User: Which surface of the target, an OsmC-like protein from Lachnospiraceae, does this nanobody cover?

Target: MESHEYEMHHQDLRYRGIVRQDGQVQVYMQNHCIDSSKEMEFDSKKDTDTSVNLFCAGLLSGILHGICSFMKKEGNPLEDVEAKARVVLDHPLSYLGVKGYEETPRISKITIDLYFYSFLEEEEAIERCKEALKKNILYQTILPAVEIELRYHSSL

Starting nanobody: EVQLVESGGGLVQPGGSLRLSCAASGFTFSSYIMSWVRQAPGKGLEWIGRISKDGYTKYNPSLKSLVTISRDNSKNTLYLQMNSLRAEDTATYYCARLRSPSKGGYDIWGQGTTVTVSS

This is the structural model for those sequences.
Amino acid sequence: MESHEYEMHHQDLRYRGIVRQDGQVQVYMQNHCIDSSKEMEFDSKKDTDTSVNLFCAGLLSGILHGICSFMKKEGNPLEDVEAKARVVLDHPLSYLGVKGYEETPRISKITIDLYFYSFLEEEEAIERCKEALKKNILYQTILPAVEIELRYHSSL
Amino acid sequence: EVQLVESGGGLVQPGGSLRLSCAASGFTFSSYIMSWVRQAPGKGLEWIGRISKDGYTKYNPSLKSLVTISRDNSKNTLYLQMNSLRAEDTATYYCARLRSPSKGGYDIWGQGTTVTVSS
């Protein structure tokens, strides 16, 4: 009875994280494992699966999948969808442990430029995309904590 | 070599109908949104409409009742059906391939086919 009522309103997701002897972290899902290979480095010449990069990639991916799936289900699929994201991370020197820098490091702003063709008029296409976001898990989760702005570019 | 080649133009009387074709080669036609554009003598380019990979269409509102765009991905061919033609529909008609939305515009154009509407 109580378990049945809980399951009507909730879905539990479970993960297992292991810290390896080399300091890398593995996160296990039911049928898949990912590596978070290193802490964040601000050297633009290296591409690593840092925790921040995995978080931002998941957020962007979730927004794109959610908008595209919603639009397709309504019979108005977006075409050739792409997005560019800019993420502002505050207090990187504090994160790096530089003496004299004690502020809390955090992501303060995310700007996403979404590009697509639509066969709806521009204003309607944007309205329907915004409707899709109302049920987007990651977008709705982060919205209270981070300034996030989607900018819509619907070309002819 | 990537090419778009229009055909089916010619002389037609007012009130007549005409179907233009655009043959695509050298690229995966089914992966691209395609457009028709026309240019009347001495005038600028006028967008007619576009068609998605799966056949969804969008038209210039001023032409919507006069034209129909279709495609046959198995034949790599784009079509423009025009009805109730008038003298002002005299133009060179082009097909064009759309670029990604972030870049916009067209990266491949055909050479055009000329339609003349005259008695």

Advisor: It covers a patch of strands and loops, including the target's acidic Glu79, Asp80 and Glu82, its aromatic Tyr115, Phe116, Tyr117 and Phe119, and its terminal Leu156. Numbering is sequential along each chain, not by an antibody scheme. Every structure and binding effect discussed here is computed rather than measured.

User: Can you tell me whether L98P damages the interface?

Advisor: Leu98, in the binder's CDR3 loop, rests against target Tyr117. Replacing it likely benefits binding, and this variant becomes the running best. Proline keeps that contact, while binder Arg50 gains packing on target Tyr117 and binder Pro101 gains a backbone hydrogen bond to target Ser155. Proline restricts the backbone, so it may hold the loop in a shape that fits.

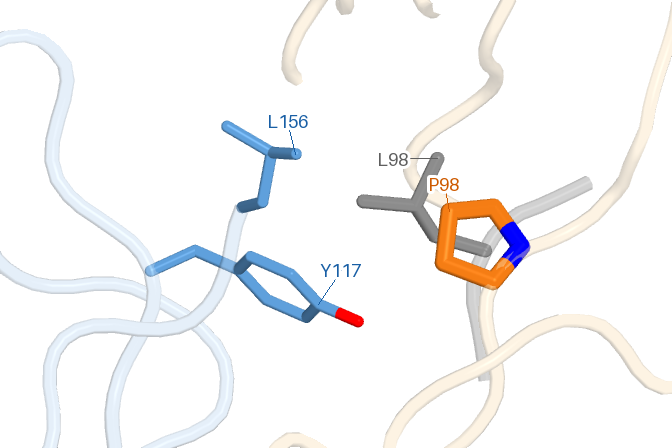
L98P is shown with the old side chain in gray, the new one in orange, and target Tyr117 and Leu156 in blue. Each close-up shows one of several predicted models, with close polar atoms joined by dashes; the text goes by what most predictions agree on, which may be fewer bonds.

User: Does Y56R/R99V give better affinity than the running best has?

Advisor: In CDR2, binder Tyr56 lies against target Pro77 and Phe119, and in CDR3, Arg99 makes a backbone hydrogen bond to target Tyr117. Predicted affinity is better, so both mutations carry forward. Arg56 keeps the packing and adds a hydrogen bond to the backbone of target Gly75, whereas Val99 only grazes Tyr117. Arginine's long chain and polar tip may help, but neither mutation can take the credit alone.

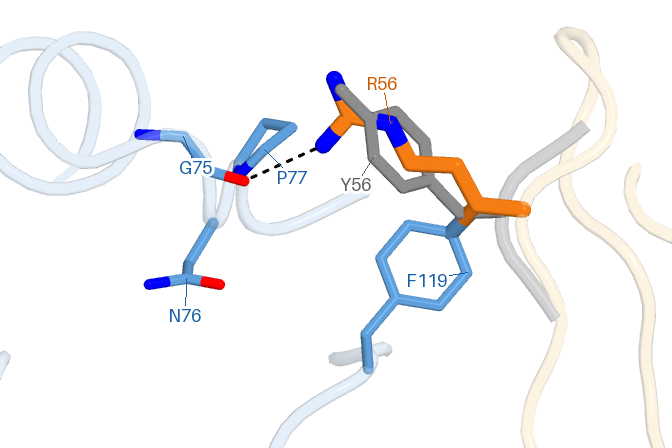
Y56R is shown with target Gly75, Asn76, Pro77 and Phe119.

User: I'm worried S52T/P98L might wreck binding. Should I be?

Advisor: Binder Ser52, in CDR2, sits against target Phe119, and Pro98 now just brushes target Tyr117. Yes, binding is predicted to worsen greatly, and the pair is dropped. The model finds no reliable placement for this variant, so contacts cannot explain why. Undoing the helpful proline probably contributes, and threonine's extra methyl might crowd its site.

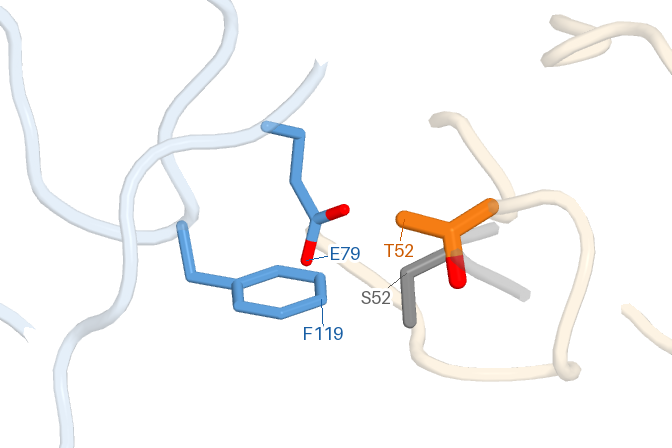
S52T is shown with target Glu79 and Phe119.

User: With V99P, would the binder hold the target more firmly?

Advisor: Binder Val99 makes only slight contact with target Tyr117. The variant is expected to hold far less firmly, so valine stays. Pro99 has no consistent contact with the target, but losing so light a touch hardly explains the drop. A second proline directly after binder Pro98 may force CDR3 into an unsuitable shape.

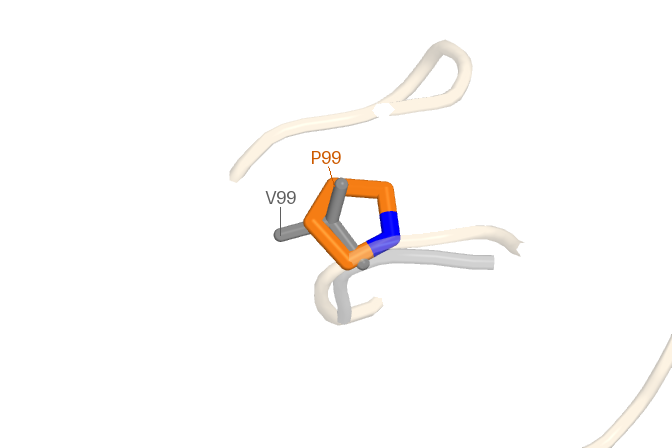
V99P is shown with no target residue near enough to draw.

User: Does S102D harm the interface?

Advisor: Ser102, in the binder's CDR3, hydrogen-bonds to target Glu82 through both backbone and side chain, and leans on target Tyr115. Yes, binding likely suffers badly, and serine is retained. Asp102 keeps the Tyr115 contact and forms a salt bridge with target Lys84, but it loses the hydrogen bonds and puts a negative charge beside Glu82. Those costs probably outweigh the new ion pair.

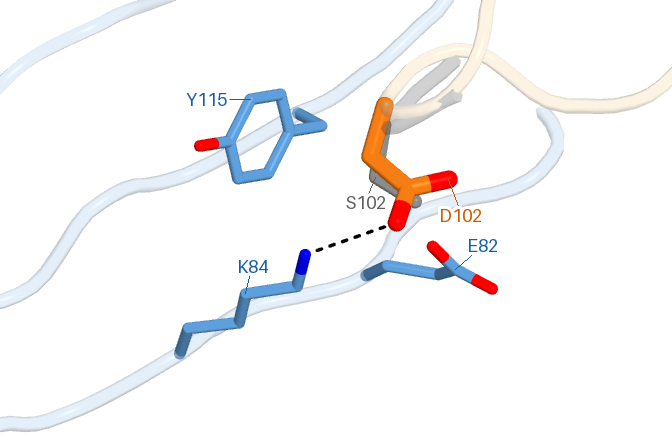
S102D is shown with target Glu82, Lys84 and Tyr115.

User: Does K53Y/T57I improve on the affinity of the running best?

Advisor: Both sit in the binder's CDR2, where Lys53 forms a salt bridge with target Asp80 and Thr57 skims target Phe119. Yes, computed affinity is better, making this the running best. Tyr53 hydrogen-bonds to Asp80, and Ile57 still only skims Phe119.

Nearby, binder Ser52 gains a hydrogen bond to target Glu79. Binder Lys58 trades its bond to the backbone of target Leu120 for packing on that residue and a salt bridge with target Glu121, while binder Arg56 leaves target Pro77. The gain may come from the loop settling differently, with each mutation's share unknown.

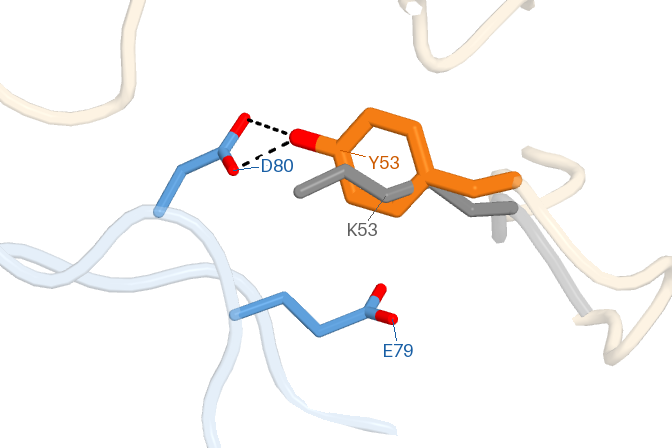
K53Y is shown with target Glu79 and Asp80.

User: Should I worry that S100H might spoil binding?

Advisor: Ser100, in the binder's CDR3, lightly touches target Glu82 and Tyr117. Yes, binding is predicted to worsen, so the mutation is left out. His100 packs against target Asp80 and Glu82, hydrogen-bonding to the backbone of the former and to the latter. However, binder Lys58 loses its salt bridge to target Glu121 and its packing there and on Leu120, returning to the Leu120 backbone. Fitting the ring in may shift the binder, so local gains carry a cost elsewhere.

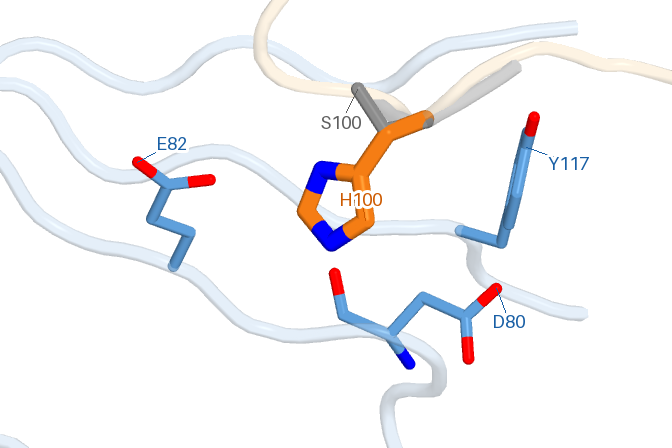
S100H is shown with target Asp80, Glu82 and Tyr117.

User: Would P101M give the binder a firmer grip?

Advisor: Binder Pro101 nestles against target Asp80, Tyr115, Phe116 and Tyr117, with a backbone hydrogen bond to Ser155. The modelled grip is much weaker, and proline stays. Methionine keeps those packing partners and adds target Glu82, to which the backbone bond switches. In CDR2, Ser52 comes off target Phe119 and Arg56 loses its bond to target Gly75. A compact, rigid ring probably seats the binder better than a long, flexible chain.

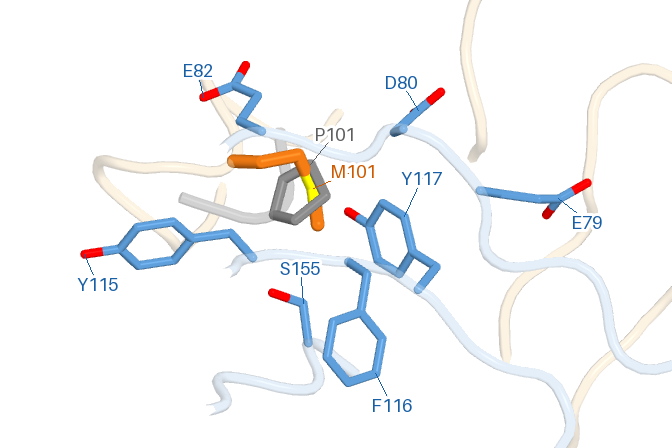
P101M is shown with target Asp80, Glu82, Tyr115, Phe116, Tyr117 and Ser155.

User: Can you say whether Y53L damages the interface?

Advisor: Binder Tyr53 donates or accepts a hydrogen bond at target Asp80. Yes, binding likely suffers, so tyrosine is kept. Leu53 loses that bond and merely brushes target Glu79, and binder Lys58 loses its salt bridge to target Glu121. This acidic spot seems to prefer a side chain with a polar tip, which leucine lacks.

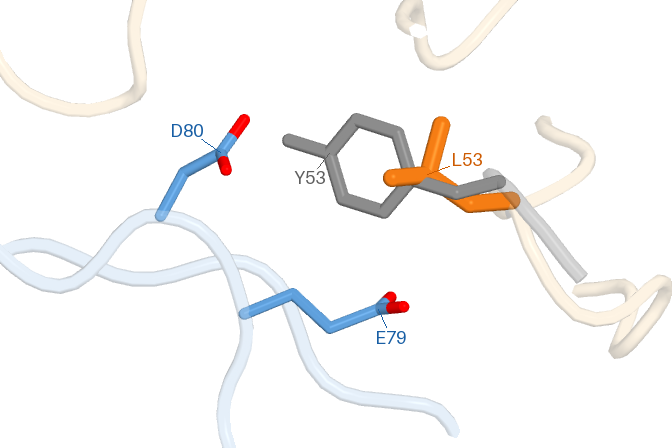
Y53L is shown with target Glu79 and Asp80.

User: Is affinity better with I57F/S102F than in the running best?

Advisor: Binder Ile57 grazes target Phe119, while Ser102 hydrogen-bonds to target Glu82 and touches Tyr115. No, predicted affinity is far poorer, and neither mutation is kept. Phe57 remains marginal to the interface. Phe102 lies against target Glu82, Lys84 and Tyr115 without serine's hydrogen bonds, and binder Arg50 loses its bond to the backbone of target Ser118. As with S102D, losing the Glu82 bonds is a plausible cause, though I57F may contribute.

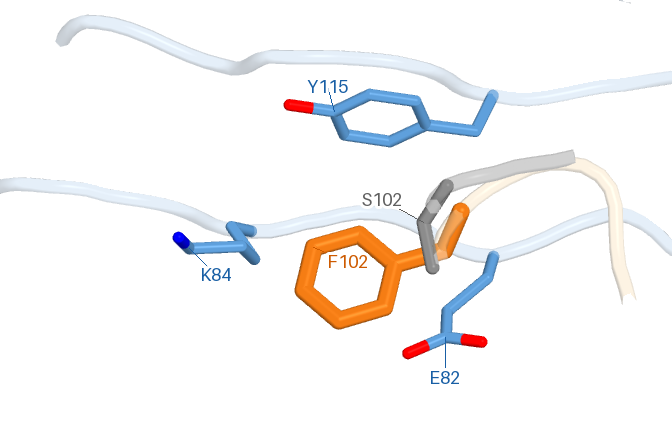
S102F is shown with target Glu82, Lys84 and Tyr115.

User: I'm concerned P98L/S100H could ruin binding. Should I be?

Advisor: Binder Pro98 and Ser100 both make glancing contact with target Tyr117, and Ser100 also with target Glu82. Yes, binding is predicted to worsen sharply, so the running best stands. Leu98 packs against Tyr117, His100 again bonds to target Asp80 and Glu82, and binder Arg50 loses its bond to the backbone of target Ser155. The pair fares worse than S100H alone, suggesting that proline's effect on loop shape matters more than leucine's packing.

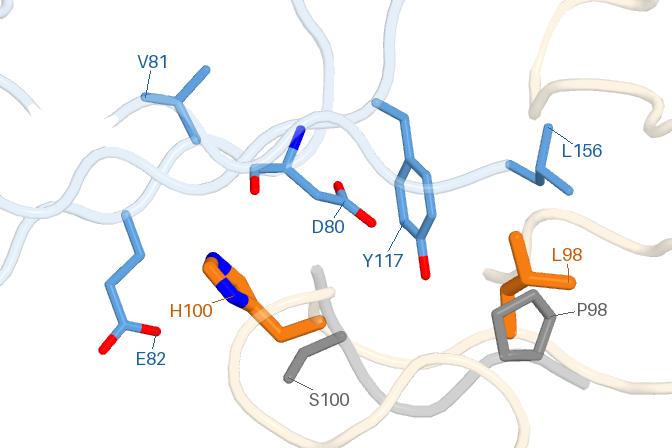
P98L/S100H is shown with target Asp80, Val81, Glu82, Tyr117 and Leu156.

User: If it carried R56V/P101N, would the binder hold on more firmly?

Advisor: Binder Arg56 bonds to the backbone of target Gly75 and rests on Phe119, while Pro101 contacts target Asp80, Tyr115 through Tyr117, and Ser155. No, it is expected to hold far less firmly, and the pair is discarded. No dependable bound arrangement emerges, so there are no new contacts to interpret. Valine lacks arginine's reach and asparagine lacks proline's rigidity, and either could matter.

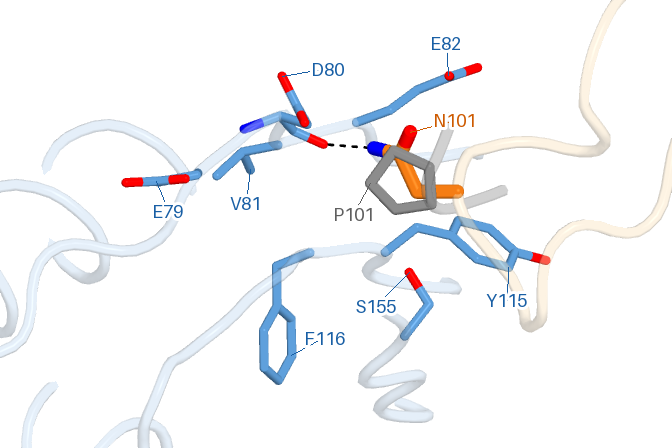
P101N is shown with target Asp80, Glu82, Tyr115, Phe116 and Ser155.

User: Does R50F hurt the interface?

Advisor: Arg50, in the binder's CDR2, lies against target Tyr117 and Leu156 and hydrogen-bonds to the backbones of target Ser118 and Ser155. Yes, binding likely suffers severely, so arginine remains. Phe50 contacts target Phe119 and Leu156, but its ring cannot supply those bonds. Binder Trp47, in the framework, also loses contact with Leu156, and binder Ser52 loses its bond to target Glu79. The target's exposed backbone apparently needs a hydrogen-bond donor here.

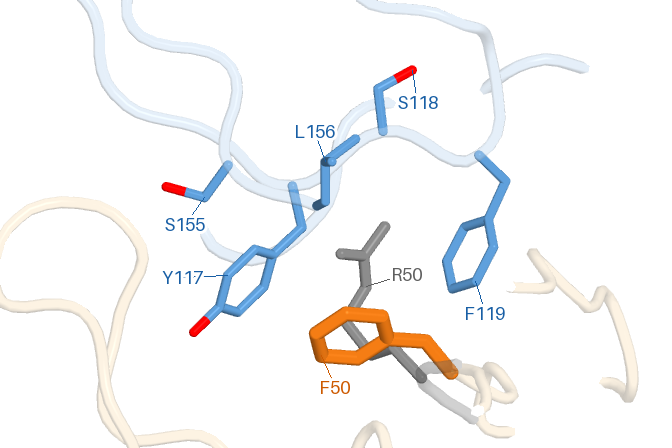
R50F is shown with target Tyr117, Ser118, Phe119, Ser155 and Leu156.

User: Does S52F/V99F beat the running best on affinity?

Advisor: Binder Ser52 hydrogen-bonds to target Glu79 and touches Phe119, while Val99 skims target Tyr117. No, computed affinity is much poorer, and both mutations are dropped. Phe52 spreads across target Glu79, Tyr117, Ser118 and Phe119, whereas Phe99 still only skims Tyr117. Binder Arg50 loses its bonds to target Ser118 and Ser155, and binder Trp47 comes off target Leu156. Bulk at position 52 may displace Arg50, although this pair does not isolate it.

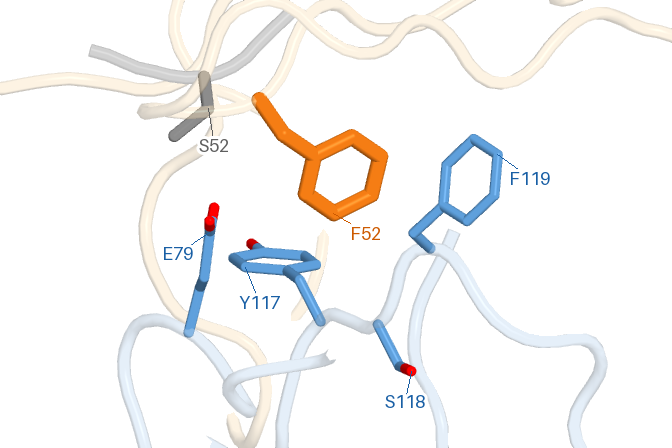
S52F is shown with target Glu79, Tyr117, Ser118 and Phe119.

User: Would the hold be firmer with R56H/P101R?

Advisor: Binder Arg56 reaches target Gly75 and Phe119, and Pro101 sits against target Asp80 and the aromatic stretch from Tyr115 to Tyr117. No, the predicted hold is far weaker, leaving the running best unchanged. The binder's placement is too uncertain for contacts to give a reason. The result fits the other losses on replacing Pro101, but the shorter histidine could also contribute.

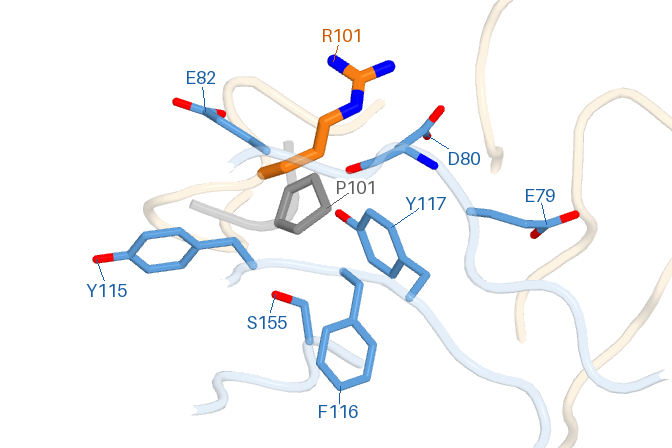
P101R is shown with target Asp80, Glu82, Tyr115, Phe116, Tyr117 and Ser155.

User: Which design is best overall?

Advisor: It carries K53Y/Y56R/T57I/L98P/R99V and is predicted to bind far better than the start, with a confidently modelled interface.

Final nanobody: EVQLVESGGGLVQPGGSLRLSCAASGFTFSSYIMSWVRQAPGKGLEWIGRISYDGRIKYNPSLKSLVTISRDNSKNTLYLQMNSLRAEDTATYYCARPVSPSKGGYDIWGQGTTVTVSS

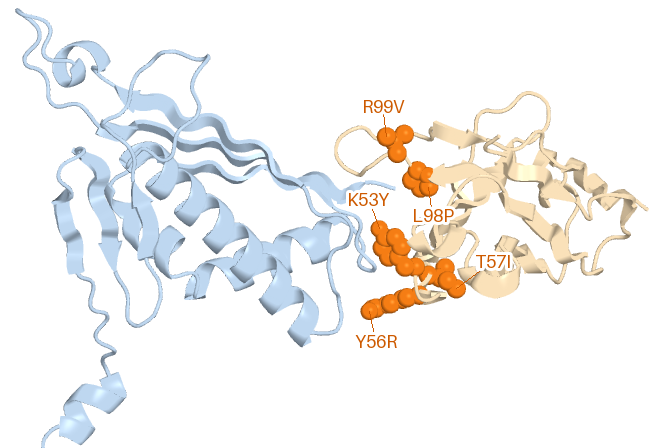
The final complex is shown with the target in pale blue, the binder in pale orange, and side chains that differ from the start as orange spheres.

User: What does this target want from a binder?

Advisor: The predictions favor hydrogen-bond donors for its acidic residues and exposed backbone, plus compact packing on its aromatic stretch. In the binder's CDR2, that means arginine at 50 for the backbones of target Ser118 and Ser155, a small serine at 52 for target Glu79, and tyrosine at 53 for target Asp80. Long, basic side chains at binder positions 56 and 58 lie across target Phe119 and reach Gly75 and Glu121. Binder Ile33 and Trp47 add hydrophobic packing.

In CDR3, they favor proline at 98 and 101, valine rather than proline at 99, and serine at 100 and 102, the latter bonding to target Glu82. They argue against a negative charge at binder position 102, against purely hydrophobic replacements at 50 or 53, and against extra bulk at 100 or 101, and possibly 52, even when it adds local contacts.